# Nanobody substitutions against a DUF2750 domain-containing protein

Target, a DUF2750 domain-containing protein: MKINIQEIENVSKLNPFDRYNYFIKKLADFEIFYTLKNENDNYVISELENHQLFPIWNFKEFAELCLIDEWKNYKITELSLDDFQDEIIDLISNENYLLNVFPVGLKTGFVVDLEEFIHDLKEELDKY

Starting nanobody, numbered sequentially along the chain: EVQLVESGGGLVQAGGSLRLSCVASGITFGDRSFAWYRQPPGNERDWVATIILEITIDADSVKGRFTVSRDNAKNTLYLQMNSLEPEDTATYYCWDINSQIWGQGTLVTVSS

All structures and binding outcomes here are computed, not measured.

Step 1. With p.Asn98Tyr in the binder's CDR3, predicted affinity falls relative to the starting design. Asn98 hydrogen-bonds to target Glu64. The variant cannot be placed reliably on the target, so what the larger ring does there is unknown. The starting design remains the parent.

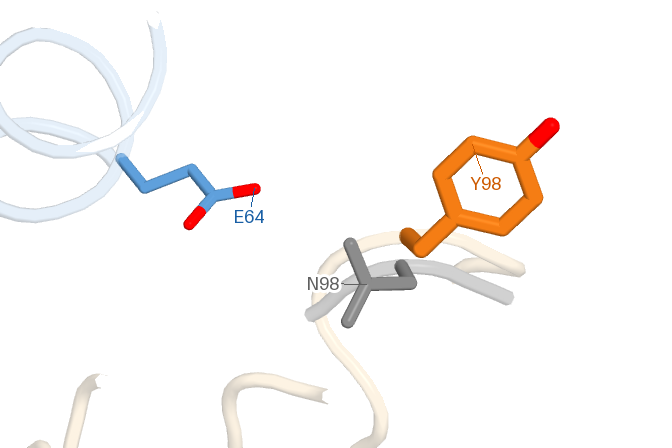
Binder p.Asn98Tyr beside target Glu64, with the old side chain gray, the new one orange and target residues blue. Only one of the repeated predictions is pictured each time, with dashes for its possible hydrogen bonds; a bond that most other predictions lack is treated as absent in the text.

Step 2. If p.Ser33Arg, p.Trp95Ser and p.Gln100Glu are tested together, they are predicted to come out far behind the parent. In the parent, Ser33 hydrogen-bonds to target Glu64, Trp95 rests against target Lys72, and Gln100 touches target Asn73 and hydrogen-bonds to its backbone. No dependable complex emerges, and the loss cannot be assigned to one substitution.

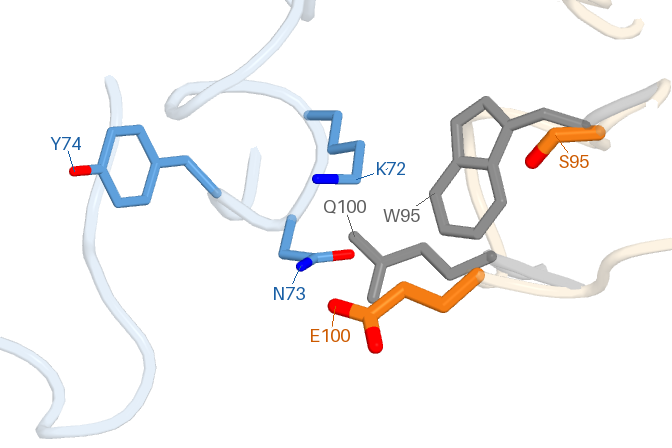
Binder p.Gln100Glu and p.Trp95Ser, overlaid on the parent's pose, near target Lys72, Asn73 and Tyr74.

Step 3. The computed verdict on p.Glu54Thr, in CDR2, is beneficial. Glu54 lies against target Ile5, whereas threonine hydrogen-bonds to target Glu9. Replacing a negative charge with a hydroxyl donor probably suits this acidic neighbor, even though binder Leu53 loses its packing on target Ile5. This variant becomes the parent.

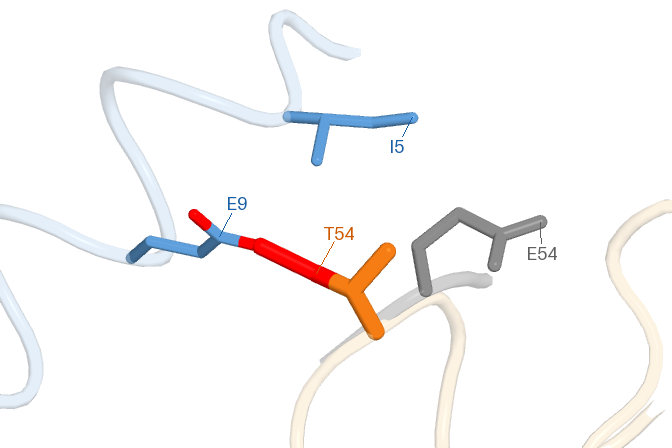
Binder p.Glu54Thr with target Ile5 and Glu9.

Step 4. Predicted binding for p.Asn98Tyr on the new parent: worsened. The asparagine's hydrogen bond to target Glu64 disappears, and tyrosine finds no lasting contact in its place, which may account for the cost in this background.

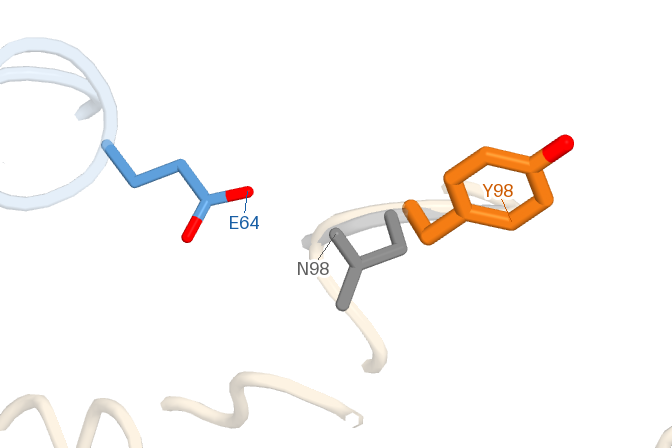
Binder p.Asn98Tyr next to target Glu64.

Step 5. Once p.Thr50Ser, p.Ile52Ala and p.Thr54Pro are combined, binding is expected to drop sharply. The parent's Thr50 only grazes the target, but its Ile52 nestles against target Glu61, Glu64 and Leu65, and its Thr54 bonds to target Glu9. The variant's position is uncertain. Alanine offers less packing surface and proline has no hydroxyl, but their effects are not separated.

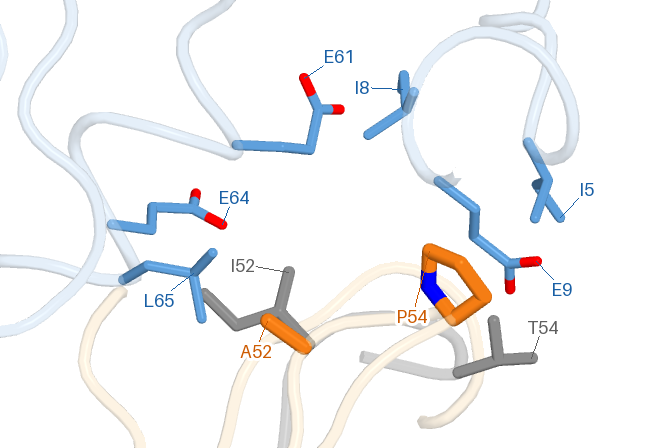
Binder p.Ile52Ala and p.Thr54Pro, overlaid on the parent's pose, among target Ile5, Ile8, Glu9, Glu61, Glu64 and Leu65.

Step 6. With p.Ile57Pro, predicted affinity decreases greatly. Ile57 makes a hydrophobic contact with target Leu65, and the proline variant yields no trustworthy arrangement. Proline restricts the backbone and removes an amide hydrogen, so it may distort CDR2 as well as disturb that contact.

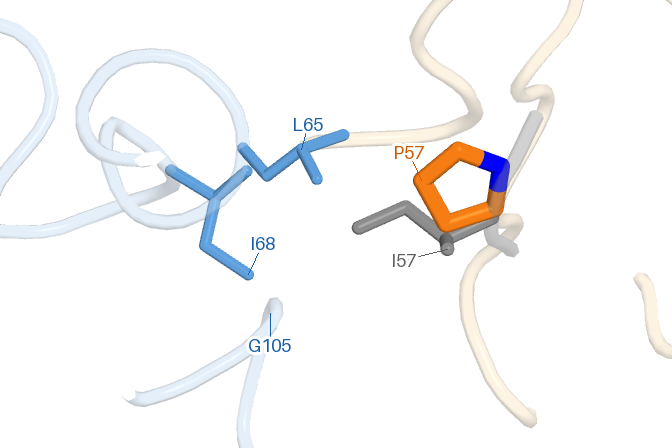
Binder p.Ile57Pro near target Leu65, Ile68 and Gly105.

Step 7. If p.Thr54Ser is tested, it is predicted to finish about level with the parent. Serine keeps the hydrogen bond to target Glu9, suggesting that the hydroxyl matters more than threonine's methyl group. The parent retains Thr54.

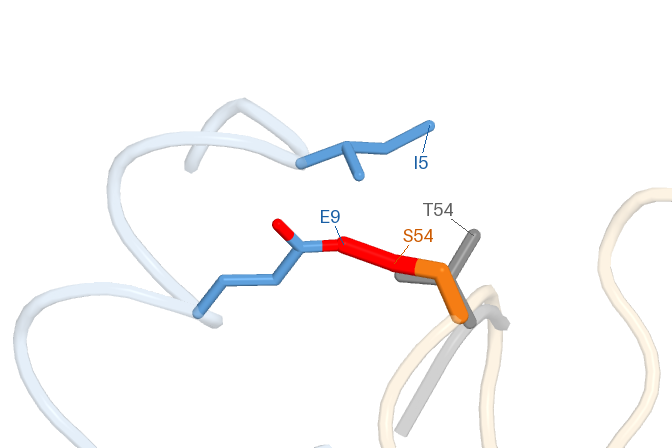
Binder p.Thr54Ser with target Ile5 and Glu9.

Step 8. The combination of p.Ser33Thr, p.Leu53Ile and p.Asn98Val is computed to be detrimental. Thr33 preserves the hydrogen bond to target Glu64 and adds packing there, as does binder Ile97. Ile53 settles against target Ile5, which leucine only brushes. Val98, however, cannot replace asparagine's bond to target Glu64. That loss may outweigh the new packing, though no substitution is isolated.

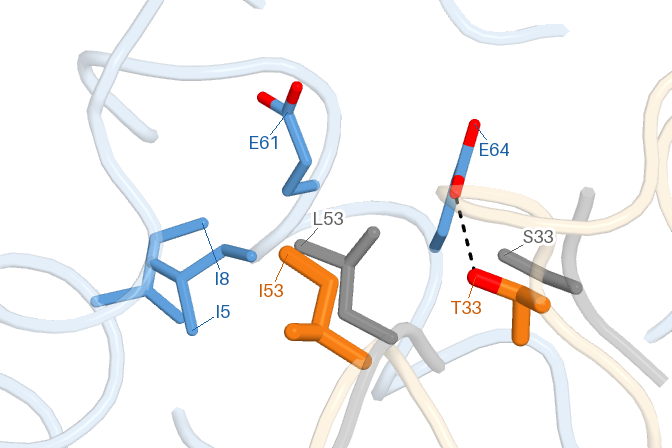
Binder p.Leu53Ile and p.Ser33Thr near target Ile5, Ile8, Glu61 and Glu64.

Step 9. Modelled binding for p.Leu53Lys: worsened. Where leucine makes only glancing contacts, lysine lies along target Ile5 and forms a salt bridge with target Glu61. Its neighbors shift, however: binder Ile52 loses target Glu61, Thr54 loses its bond to target Glu9, and Ile55 trades target Leu65 for Ile5. The salt bridge apparently does not repay this disruption.

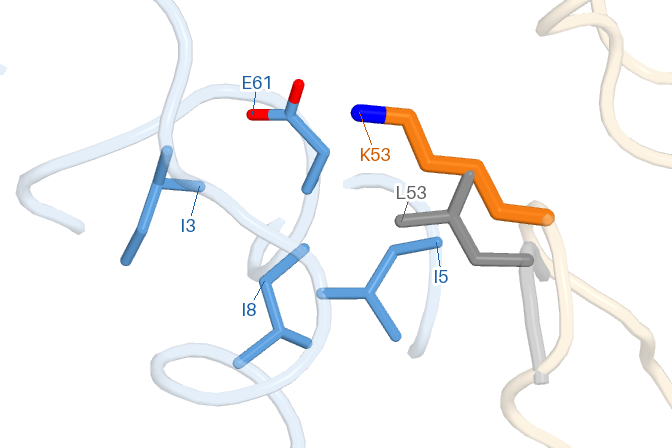
Binder p.Leu53Lys among target Ile3, Ile5, Ile8 and Glu61.

Step 10. Once p.Ile52Ser, p.Ile55Thr and p.Ile57Thr are introduced, binding is expected to fall far below the parent's. All three isoleucines contact target Leu65, and Ile55 also reaches target Ile8 and Glu9. No reliable complex is obtained. Smaller, polar side chains probably cover this hydrophobic patch poorly, although their individual shares are unknown.

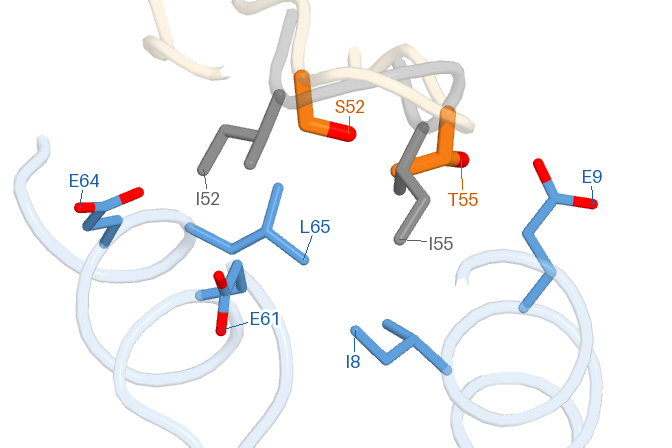
Binder p.Ile55Thr and p.Ile52Ser, overlaid on the parent's pose, near target Ile8, Glu9, Glu61, Glu64 and Leu65.

Step 11. With p.Gln100Lys in CDR3, predicted affinity increases. Both side chains lie against target Asn73, but the hydrogen bond moves from that residue's backbone to the backbone of target Lys72. Lysine's long, flexible chain may reach a carbonyl more comfortably, and its charge may suit this generally acidic target. This variant becomes the parent.

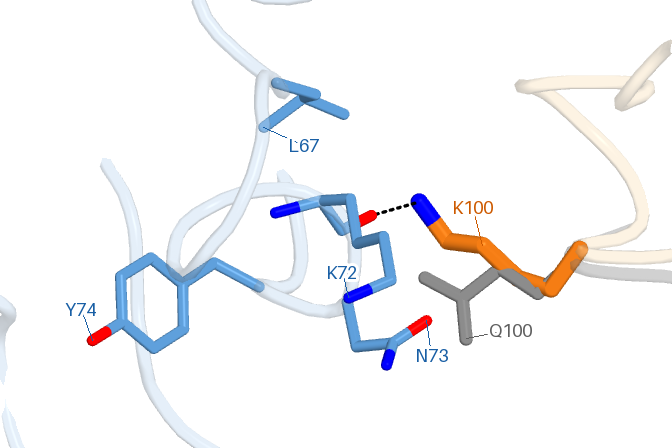
Binder p.Gln100Lys with target Leu67, Lys72, Asn73 and Tyr74.

Step 12. If p.Asn98Tyr is tested on this parent, it is predicted to land far behind. Again the hydrogen bond to target Glu64 goes, and tyrosine gains no stable partner. The contacts do not explain why the penalty is larger than in step 4.

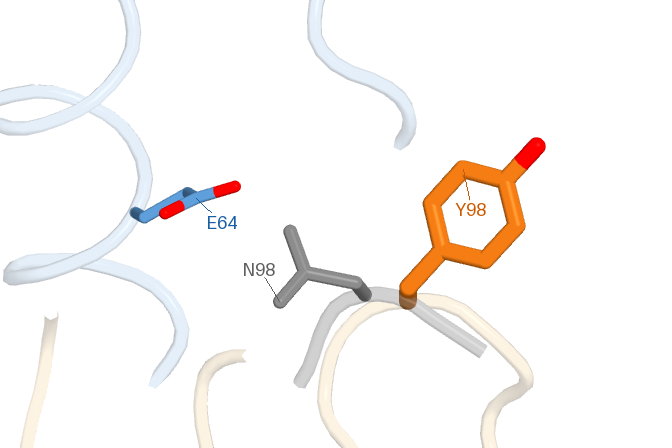
Binder p.Asn98Tyr alongside target Glu64.

Step 13. The computed verdict on p.Ile55Val is detrimental. Valine keeps isoleucine's contacts with target Ile8 and Leu65 and adds target Glu9, while binder Leu53 regains target Ile5. Nothing in these contacts accounts for the decline.

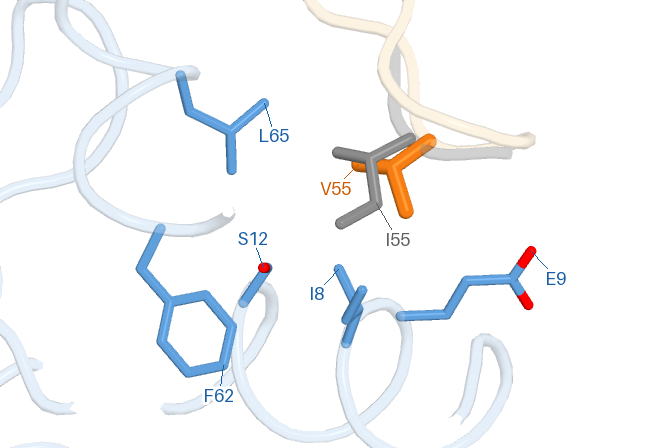
Binder p.Ile55Val among target Ile8, Glu9, Ser12, Phe62 and Leu65.

Step 14. Predicted binding for p.Ile52Val, p.Ile55Val and p.Asn98Tyr together: improved. Val52 keeps isoleucine's contacts with target Glu61, Glu64 and Leu65. Val55 touches target Ile8, Glu9 and Leu65, and Tyr98 gives up the bond to target Glu64 without replacing it.

The latter two substitutions each lose alone on this same parent, so the effects appear to depend on one another. Shortening both CDR2 side chains may let the loop seat differently, but the contacts do not show why, and p.Ile52Val is never tested alone. All three pass into the new parent.

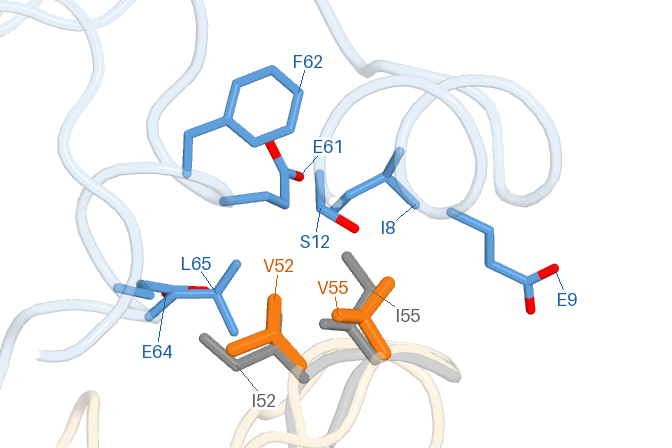
Binder p.Ile55Val and p.Ile52Val near target Ile8, Glu9, Glu61, Glu64 and Leu65.

Step 15. Once p.Thr28Asp, p.Arg32Leu and p.Ile57Leu are added, binding is expected to stay about level. Neither CDR1 position engages the target steadily before or after. Leu57 maintains the contact with target Leu65, consistent with a similarly sized hydrophobic residue serving there, and binder Ile97 picks up target Glu64. The parent is unchanged.

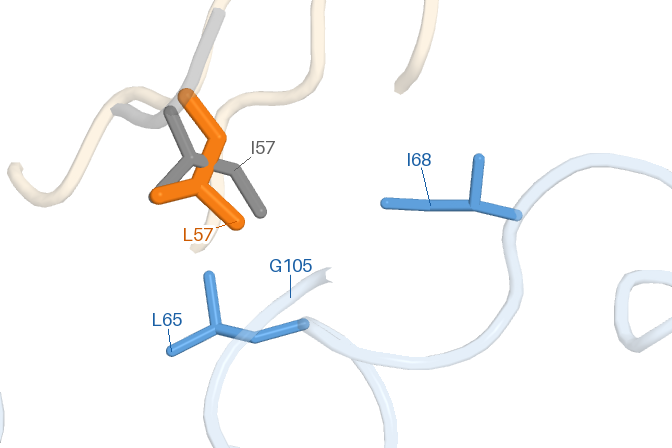
Binder p.Ile57Leu near target Leu65, Ile68 and Gly105.

Step 16. With p.Phe29Ile, p.Phe34Met and p.Asp58Tyr, predicted affinity decreases. None of these positions holds a persistent target contact in either design. An indirect effect on the binder's loop shape is possible, but the contacts offer no explanation.

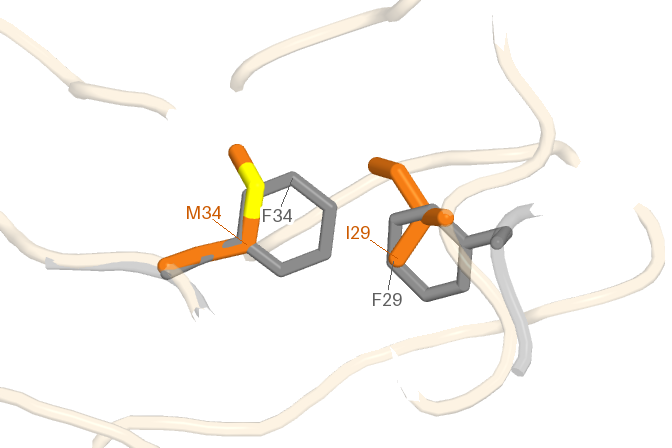
Binder p.Phe29Ile and p.Phe34Met, with no target residue close enough to be drawn.

Step 17. If p.Val55His is tested, it is predicted to come out roughly even with the parent. Histidine retains valine's contacts with target Ile8, Glu9 and Leu65 and hydrogen-bonds to that glutamate, while binder Thr54 loses its own bond to it. One donor seems simply to replace another, and Val55 stays.

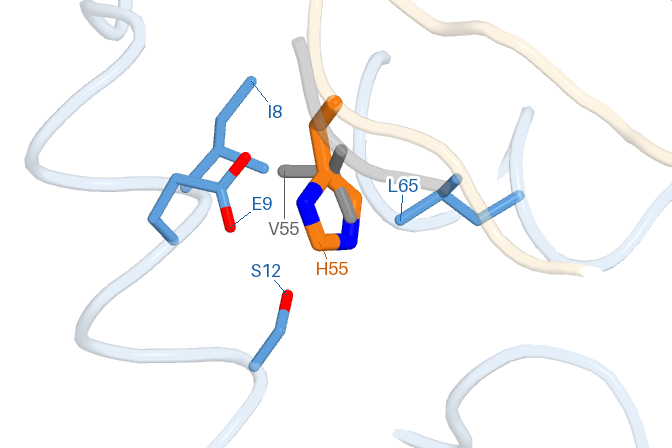
Binder p.Val55His with target Ile8, Glu9, Ser12 and Leu65.

Step 18. The p.Thr50Met variant is computed to be detrimental. Threonine only skims target Leu65 and Ile68, whereas methionine presses against both. The added hydrophobic contact brings no benefit, perhaps because the longer chain crowds the interface.

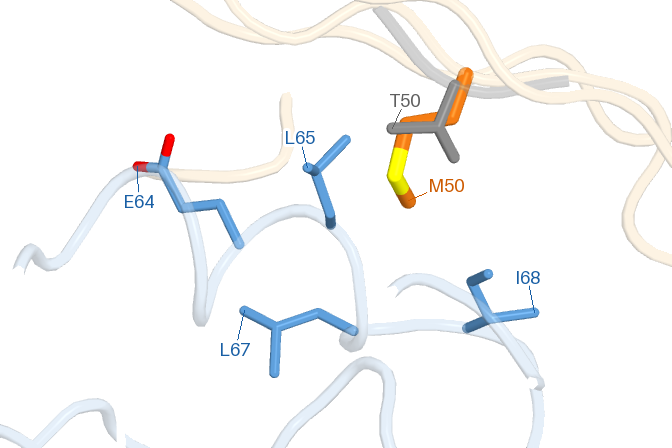
Binder p.Thr50Met near target Glu64, Leu65, Leu67 and Ile68.

Step 19. Modelled binding for p.Ile97Val: essentially steady. Valine keeps isoleucine's contact with target Leu67 and also touches target Glu64. Either branched hydrophobic side chain seems adequate, and the parent keeps Ile97.

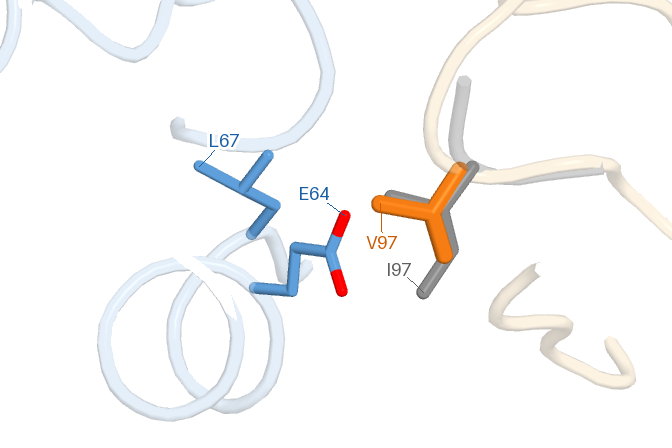
Binder p.Ile97Val with target Glu64 and Leu67.

The best design is the one from step 14, carrying p.Ile52Val, p.Glu54Thr, p.Ile55Val, p.Asn98Tyr and p.Gln100Lys. Its interface is modelled with confidence, and it is predicted to bind far better than the starting design.

Final sequence: EVQLVESGGGLVQAGGSLRLSCVASGITFGDRSFAWYRQPPGNERDWVATIVLTVTIDADSVKGRFTVSRDNAKNTLYLQMNSLEPEDTATYYCWDIYSKIWGQGTLVTVSS

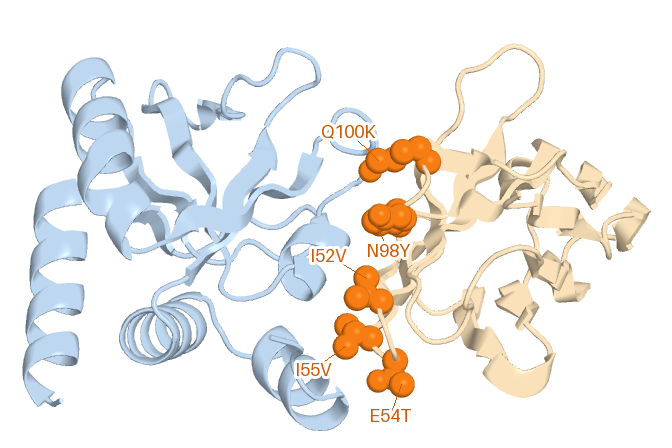
The final complex, with the target pale blue, the binder pale orange and side chains that differ from the start as orange spheres.

Against this target, the predictions favor a compact, largely hydrophobic CDR2 over the helical surface around target Ile8 and Leu65. Binder Val52, Val55 and Ile57 share target Leu65, while Leu53 meets target Ile8 and Glu61. Histidine is tolerated at binder position 55, as is leucine at 57 in the combination tried. Position 54 is best served by a small hydroxyl side chain, threonine or serine, bonding to target Glu9.

Along the target's loops, the predictions favor isoleucine or valine at binder position 97 against target Leu67, and lysine at 100 reaching the backbone of target Lys72. The best design also keeps several starting contacts whose individual worth is untested. Binder Ser33 bonds to target Glu64 and Tyr37 to the backbone of target Asp69. Binder Trp47 covers target Ile68 and Leu106, and Trp95 and Trp102 rest on target Lys72.

The predictions disfavor glutamate at binder position 54, proline at 57, methionine at 50, lysine at 53, and making 52, 55 and 57 polar together. They favor asparagine over tyrosine at 98 whenever that is the only change. Tyr98 and Val55 come out ahead only together with Val52, so those three are best carried as a set.